The target is a bacterial DUF2442 domain-containing protein: MEIDVGDIRPVSVAFTADELVVTLADGRKIATPLGWYPRLRDASVAARAHFELMPMGIHWPELDEDLGIAGMLRGRPAA

The starting binder is a 122-residue nanobody: QVQLAESGGGLVQAGGSLRLSCAASGRTFSSYAMGWFRQAPGKERDFVAGISESGGSTYYADSVKGRFTITRDNYKNTLYLQMDSLKPEDTAVYYCKGFFDPPDSPRLRTVWGQGTLVTVSS

The predicted pose of the binder on its target:
């Protein structure tokens, strides 16, 4: 899937007890199990909260983790 | 794997223009979405502009809209940033970044260039 740098770019990130929730520029939300992303699941609250939103995806500098929106929609857990 | 090298940075007066290039070597450049980022001294790295693999979709940070233009040439394996109407607040090290979206993982594979310094004097 070609990365669409406009419509599906992430504009916010939230965590629930068991989910990662990403809001896209077009208003859609992706809620996905946090357990699929062990680096995020096992991280401190502070490290999870320190992220960079980019049209291509989300970067967590303390975790060296980059998630793409297309990959999240495919639903494969991070290895 | 792809390797990225930026060039075109330098010293320019406010109101001036520069064109940055990011040359890709190794793997197929056209499979990567690309972005420009910048980091001013003492600040976190900020997104500047992004472009899809084909060049069909672009997006700009509000601070550079109308002044900067991202383009790519997939035959020359090169990403460009045309910077016009430069301001002192544009002073930063500029980085290109490639993004590959593998079908078997939610993780983007990313690669950074080494950076090129742009200094805008008043």
């Amino acid at each position: 899937m070609e990365i669409d740098v406009g419509d599906i770019r992430p504009v916010s990130v939230a965590f629930t007890a068991d989910e990662l929730v990403v809001t896209l520029a077009d208003g859609r939300k992706i809620a996905t199990p946090l357990g699929w992303y062990p680096r995020l699941r096992d991280a401190s609250v502070a490290a999870r909260a320190h992220f960079e939103l980019m049209p291509m995806g989300i970067h967590w500098p303390e975790l060296d983790e980059d998630l793409g929106i297309a990959g999240m929609l495919r639903g494969r857990p991070a290895a | 794997q792809v390797q990225l090298a930026e060039s075109g940075g330098g010293l320019v007066q406010a109101g001036g223009s520069l064109r940055l290039s990011c040359a890709a070597s190794g793997r197929t450049f056209s499979s990567y979405a690309m972005g420009w980022f910048r980091q001013a001294p003492g600040k976190e790295r900020d997104f500047v502009a992004g472009i899809s693999e084909s060049g069909g979709s672009t997006y700009y940070a509000d601070s550079v809209k109308g002044r900067f233009t991202i383009t790519r040439d997939n035959y020359k394996n090169t990403l460009y940033l045309q910077m016009d109407s430069l301001k002192p607040e544009d002073t930063a090290v500029y980085y290109c970044k490639g993004f590959f979206d593998p079908p078997d993982s939610p993780r983007l594979r990313t690669v950074w260039g080494q950076g090129t310094l742009v200094t805008v004097s008043s």

Residues are numbered sequentially along each chain, not by an antibody scheme. The binder's CDR2 lies along the target's N-terminal stretch, from E2 to R9. Its framework residues F37 and F47, with F99 of CDR3, cover the target's hydrophobic M54, P55 and M56. The rest of CDR3 follows the target's strand from E65 to G68 and reaches R74 and the tail beyond it.

All structures and binding effects here come from computation, not measurement. Each mutant is built from the incumbent, the leading design at that point, and compared with it. Replacements always refer to the binder.

What does S57→V + F100→I + D101→E, spanning CDR2 and CDR3, do to the starting design? The mutant is predicted to bind more weakly and is set aside. Valine lacks the hydroxyl with which S57 hydrogen-bonds to the target's D4 and the backbone of V5. Position 100 makes no lasting contact either way, and E101 keeps the salt bridge to the target's R74. The lost hydrogen bonds or glutamate's extra length could matter, but the three replacements cannot be separated.

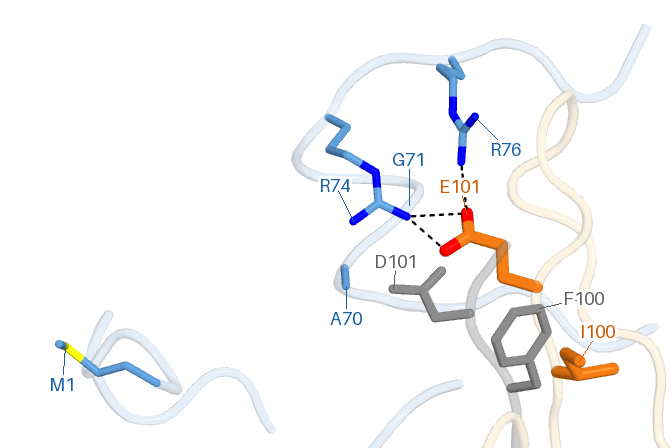
D101→E and F100→I near the target's A70, G71, R74 and R76, with old side chains in gray, new ones in orange and target residues in blue. Each close-up shows one of several predicted models, with close polar atoms joined by dashes; the text counts only contacts that most of the models share.

What follows from G50→E in CDR2? Predicted binding is improved, and this mutant becomes the incumbent. Glycine only grazes the target's V5 and M56, whereas glutamate rests against P55 and M56 and hydrogen-bonds to the M56 backbone. The binder's A33 also meets M56. A side chain here probably fills space that glycine leaves empty.

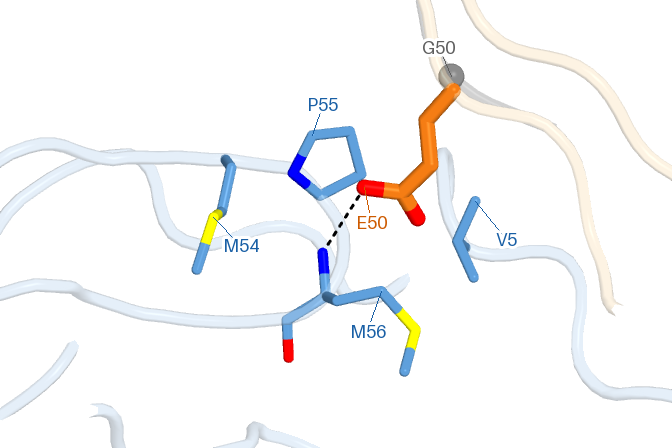
G50→E beside the target's V5, M54, P55 and M56.

How does S57→I, also in CDR2, compare? It is predicted to bind more tightly and is carried forward. Serine by now only brushes the target's D4 and V5, so it has little to lose. Yet isoleucine forms no persistent contact in this model, and the binder's S52, S54 and Y59 lose hydrogen bonds to the target's E2 and R9. The contacts do not explain the gain.

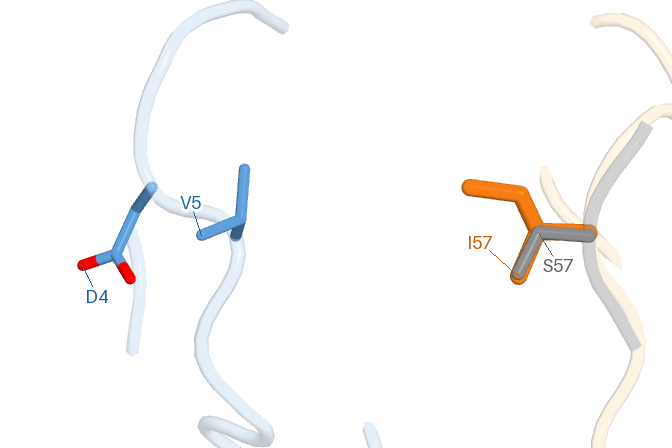
S57→I with the target's D4 and V5.

What happens when E50→Y + P103→F + P106→S alters CDR2 and CDR3 together? Tighter binding is predicted, and all three replacements enter the incumbent. Y50 gives up the backbone hydrogen bond but lays its ring against the target's V5 and M56, a hydrophobic surface that should suit it. F103 leans on the target's R74 and bonds through its backbone to R76. S106 keeps proline's backbone bond to the target's G68 and adds hydrogen bonds to the backbones of R76 and P77. No one replacement can take the credit.

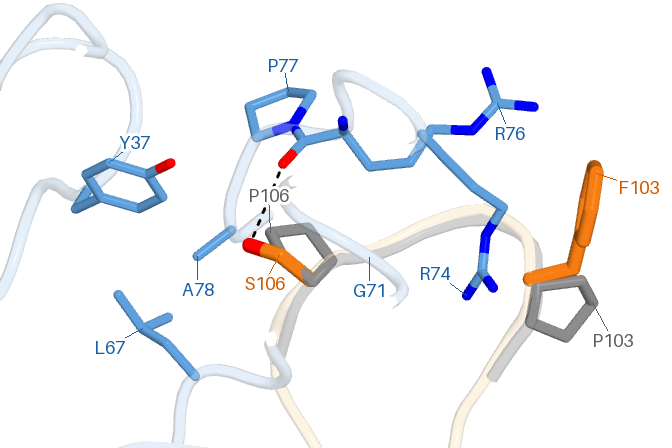
P106→S and P103→F among the target's Y37, G71, R74, R76, P77 and A78.

How do two tyrosines in CDR3, F103→Y + S106→Y, fare? Predicted binding is greatly reduced, so the incumbent stays. Y103 still lies against the target's R74 but loses the backbone bond to R76. Y106 reaches toward the target's W36 and Y37, abandoning serine's contacts with G71, M72 and R76 and its backbone bond to P77. The ring at 106 may be too large for serine's niche, though it is not tested alone.

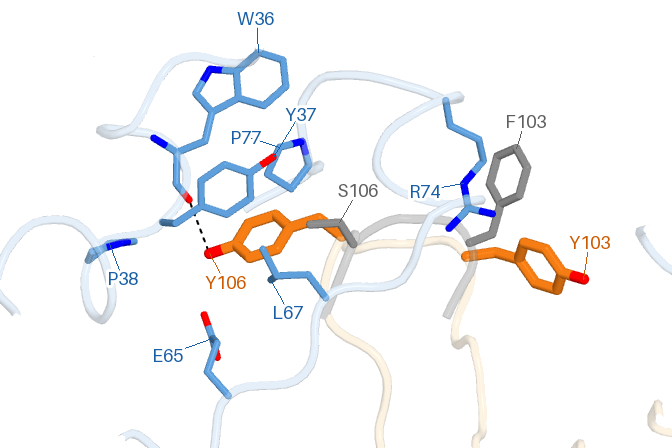
S106→Y and F103→Y near the target's W36, Y37, R74 and P77.

What is the effect of E53→Q in CDR2? Predicted binding is essentially unchanged, and E53 stays. Glutamine removes a negative charge next to the target's acidic E2 while preserving the backbone hydrogen bond to it. That repulsion apparently costs little, perhaps because water screens it.

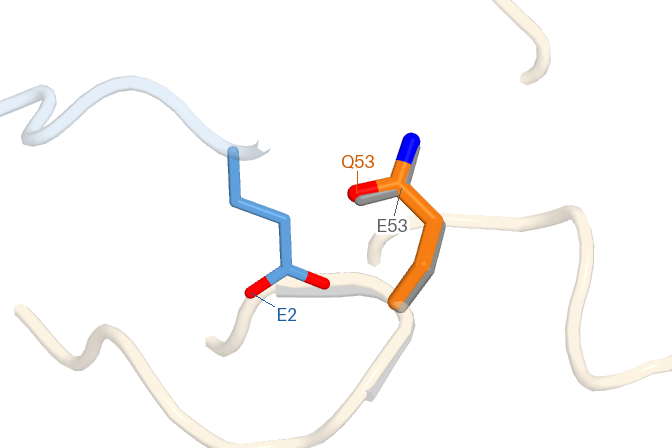
E53→Q next to the target's E2.

Where does A33→S + S106→P, in CDR1 and CDR3, leave the design? Predicted binding is about the same, and the mutant is not kept. Neither residue at 33 holds a contact with the target. Proline has neither a hydroxyl nor a backbone NH and loses serine's bonds to the target's R76 and P77, but it keeps the G68 bond and nestles against G71, M72 and R76 through A78. Its close fit may make up for the lost bonds.

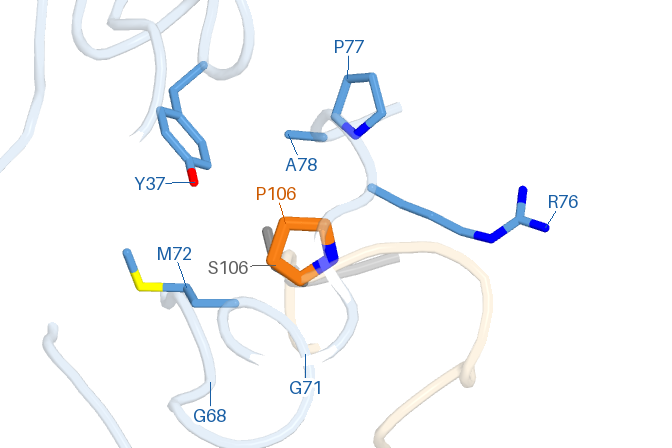
S106→P among the target's G68, G71, M72, R76, P77 and A78.

What about A33→S + F100→I, again in CDR1 and CDR3? This mutant is predicted to bind more tightly and takes over as the incumbent. Neither position touches the target consistently, before or after, so contacts offer no explanation. An effect on loop shape is possible. Each replacement has already appeared in a mutant that brought no gain, which shows how hard it is to judge one member of a set.

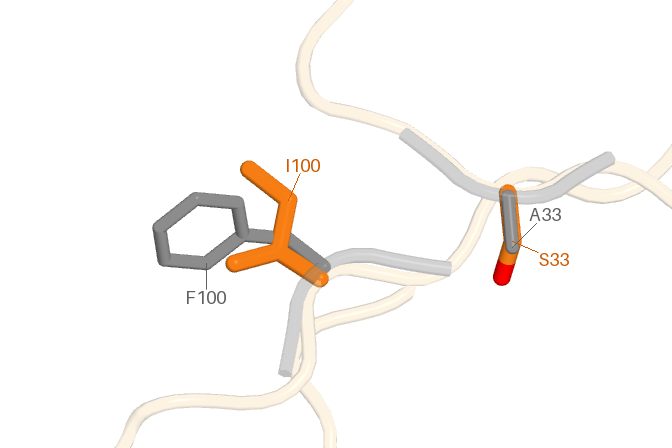
A33→S and F100→I, with no target residue near enough to be drawn.

What comes of D101→E + F103→P + S106→P, all within CDR3? Predicted binding is reduced, and none is adopted. This time E101 loses the salt bridge to the target's R74. P103 only skims R74 and R76, and the binder's P102 also loses its backbone bond to R74, while P106 sits much as before. The loosened hold on R74 is a plausible cause, although it cannot be assigned to one replacement.

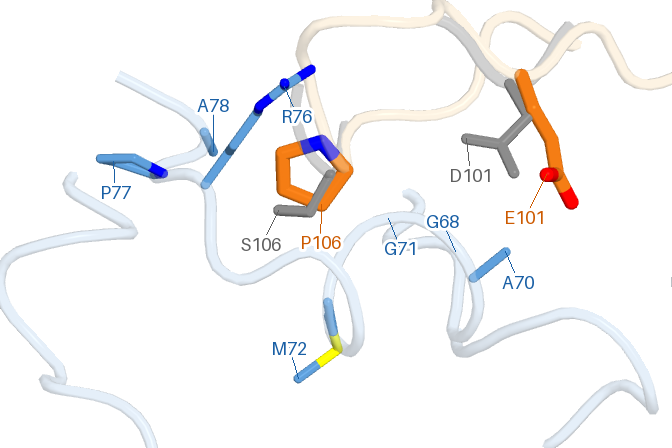
S106→P and D101→E with the target's A70, G71, M72, R76 and P77.

What does D101→G do on its own? The mutant is predicted to bind far more weakly, and D101 is retained. Without the carboxylate there is no salt bridge to the target's R74, and the neighboring backbone bond from the binder's P102 goes too. Aspartate seems to anchor this part of CDR3, and glycine's flexibility may add to the loss.

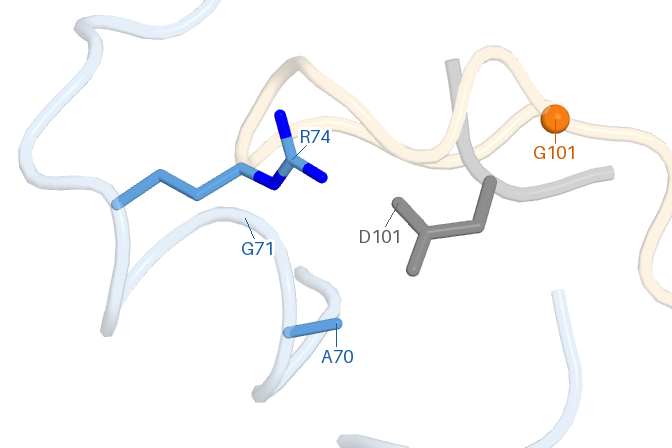
D101→G near the target's A70, G71 and R74.

How does S105→Q + S106→W, at adjacent CDR3 positions, turn out? Much weaker binding is predicted, and the incumbent stands. Position 105 touches the target only lightly with either residue. Tryptophan, like tyrosine, reaches the target's W36 and Y37, and it loses both of serine's backbone bonds, to G68 and P77. Bulk at 106 is again the likely problem, though Q105 may contribute.

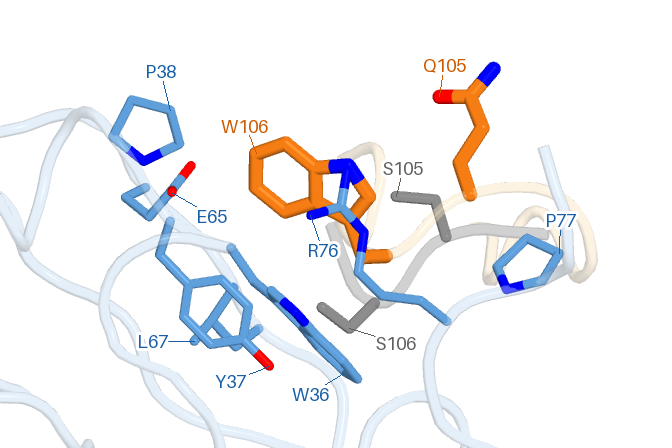
S106→W and S105→Q near the target's W36, Y37, R76 and P77.

And the single replacement S106→N? It is predicted to bind more weakly, so serine stays. Asparagine keeps serine's contacts and adds hydrogen bonds to the target's Y37 and the backbone of A78, so the contacts alone do not account for the result. Fitting a larger polar group here and stripping away its water may cost more than the new bonds return.

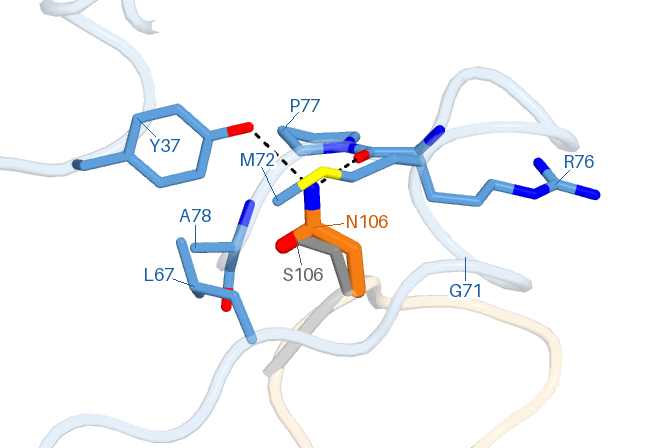
S106→N among the target's Y37, G71, M72, R76, P77 and A78.

What difference does F103→N make in CDR3? Predicted binding hardly moves, and the incumbent keeps F103. Asparagine retains the backbone bond to the target's R76 but loses both the ring contact and the backbone bond with R74. The aromatic ring therefore appears dispensable.

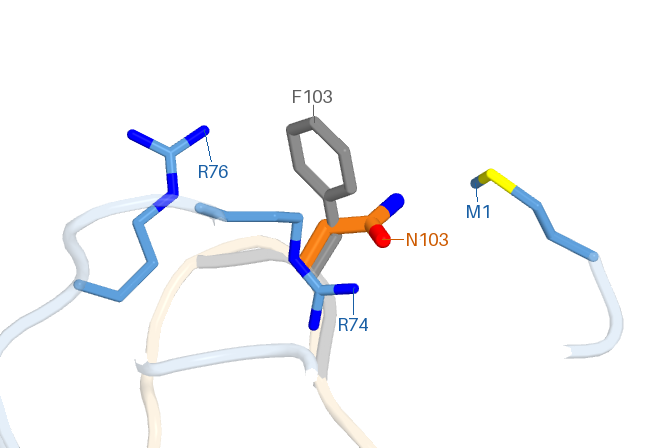
F103→N beside the target's R74 and R76.

What results from Y50→W + F103→P + S106→F, across CDR2 and CDR3? Predicted binding is sharply reduced, and the mutant is dropped. W50 still meets the target's V5 and M56 but not P55, and P103 bonds to R74 but no longer to R76. F106 extends to the target's W36 and Y37, losing M72 and the hydrogen bonds to R76 and P77. Blame may be shared, but every mutant with an aromatic residue at 106 shows a large predicted loss.

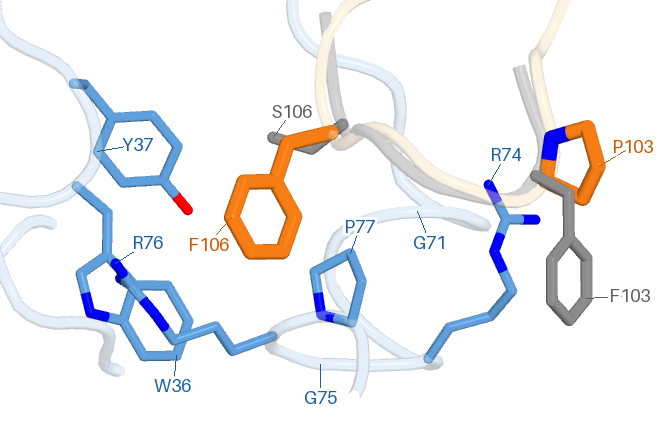
S106→F and F103→P with the target's W36, Y37, G71, R74, R76 and P77.

How does CDR2 respond to S52→N + E53→Y? The pair is predicted to bind more weakly and is not taken up. S52 lies against the target's E2 and hydrogen-bonds to it, whereas neither new residue keeps hold of the target. Since removing the charge at 53 earlier made little difference, the lost serine bond is a reasonable suspect, though tyrosine's bulk could also matter.

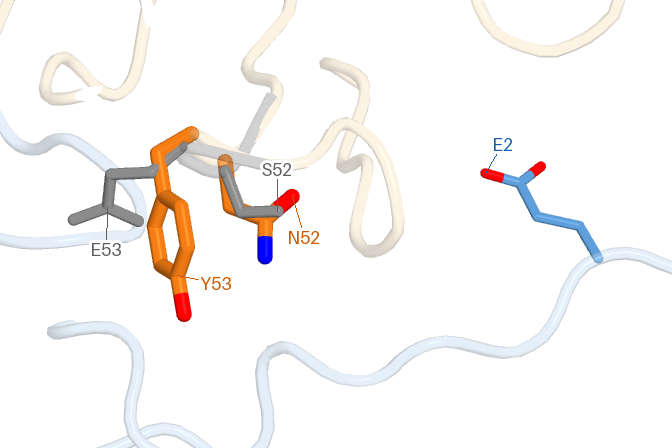
S52→N and E53→Y by the target's E2.

What does Y50→E + D104→S, in CDR2 and CDR3, produce? Predicted binding is heavily reduced, leaving the incumbent in place. E50 regains its bond to the target's M56 backbone but gives up V5, and the binder's S52 and I57 lose their contacts with the target's E2. Position 104 only grazes the target's R76 with either residue. Glutamate improves on glycine but probably covers this hydrophobic patch less well than tyrosine, although losing D104's charge may also count.

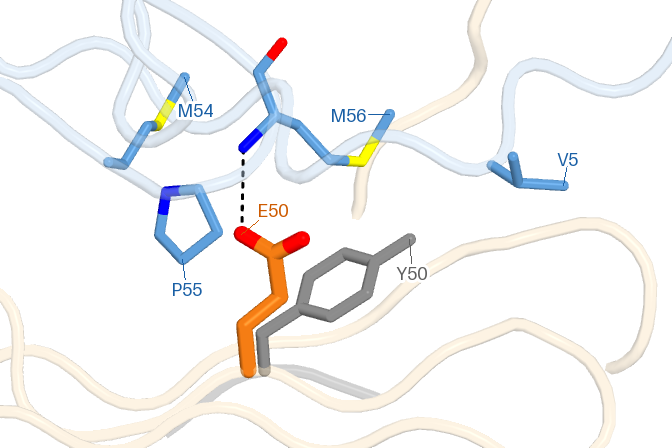
Y50→E beside the target's V5, M54, P55 and M56.

The best design overall carries A33→S + G50→Y + S57→I + F100→I + P103→F + P106→S. It is predicted to bind far more tightly than the start, with a confidently modelled interface.

Its sequence is: QVQLAESGGGLVQAGGSLRLSCAASGRTFSSYSMGWFRQAPGKERDFVAYISESGGITYYADSVKGRFTITRDNYKNTLYLQMDSLKPEDTAVYYCKGFIDPFDSSRLRTVWGQGTLVTVSS

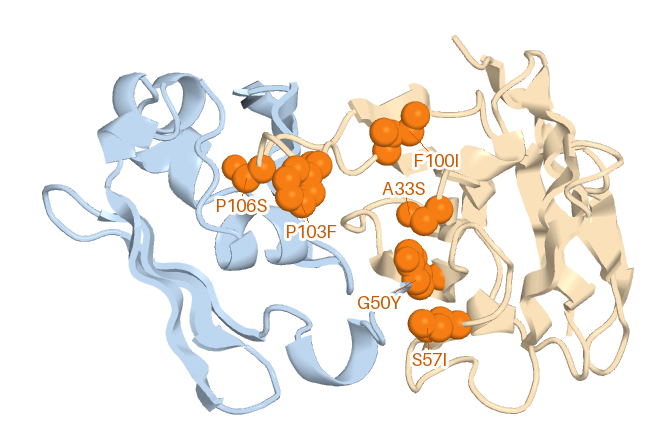
The final complex, with the target in pale blue, the binder in pale orange and side chains that differ from the start as orange spheres.

For this target, the predictions favor a binder that covers the hydrophobic patch of V5, M54, P55 and M56 with aromatic side chains. Tyrosine at binder position 50 does this alongside F37, F47, Y59 and F99, which were never varied. At the target's N-terminus, the favored arrangement has serines at 52 and 54 bonding to E2, and isoleucine at 57, which in the final model lies along E2, I3 and D4.

In CDR3, the predictions favor aspartate at 101 to pair with the target's R74, and a compact residue at 106, serine or proline, whose backbone bonds to G68. The untested K97, R107 and L108 of the binder hold the target's D66 and E65 through salt bridges and backbone pairing. Positions 53 and 103 tolerate a polar amide, while S33 and I100 help as a pair for reasons the contacts do not reveal. The things to avoid are removing the acid at 101, placing asparagine or an aromatic ring at 106 and, less certainly, lengthening 101 to glutamate or giving up Y50 or S52.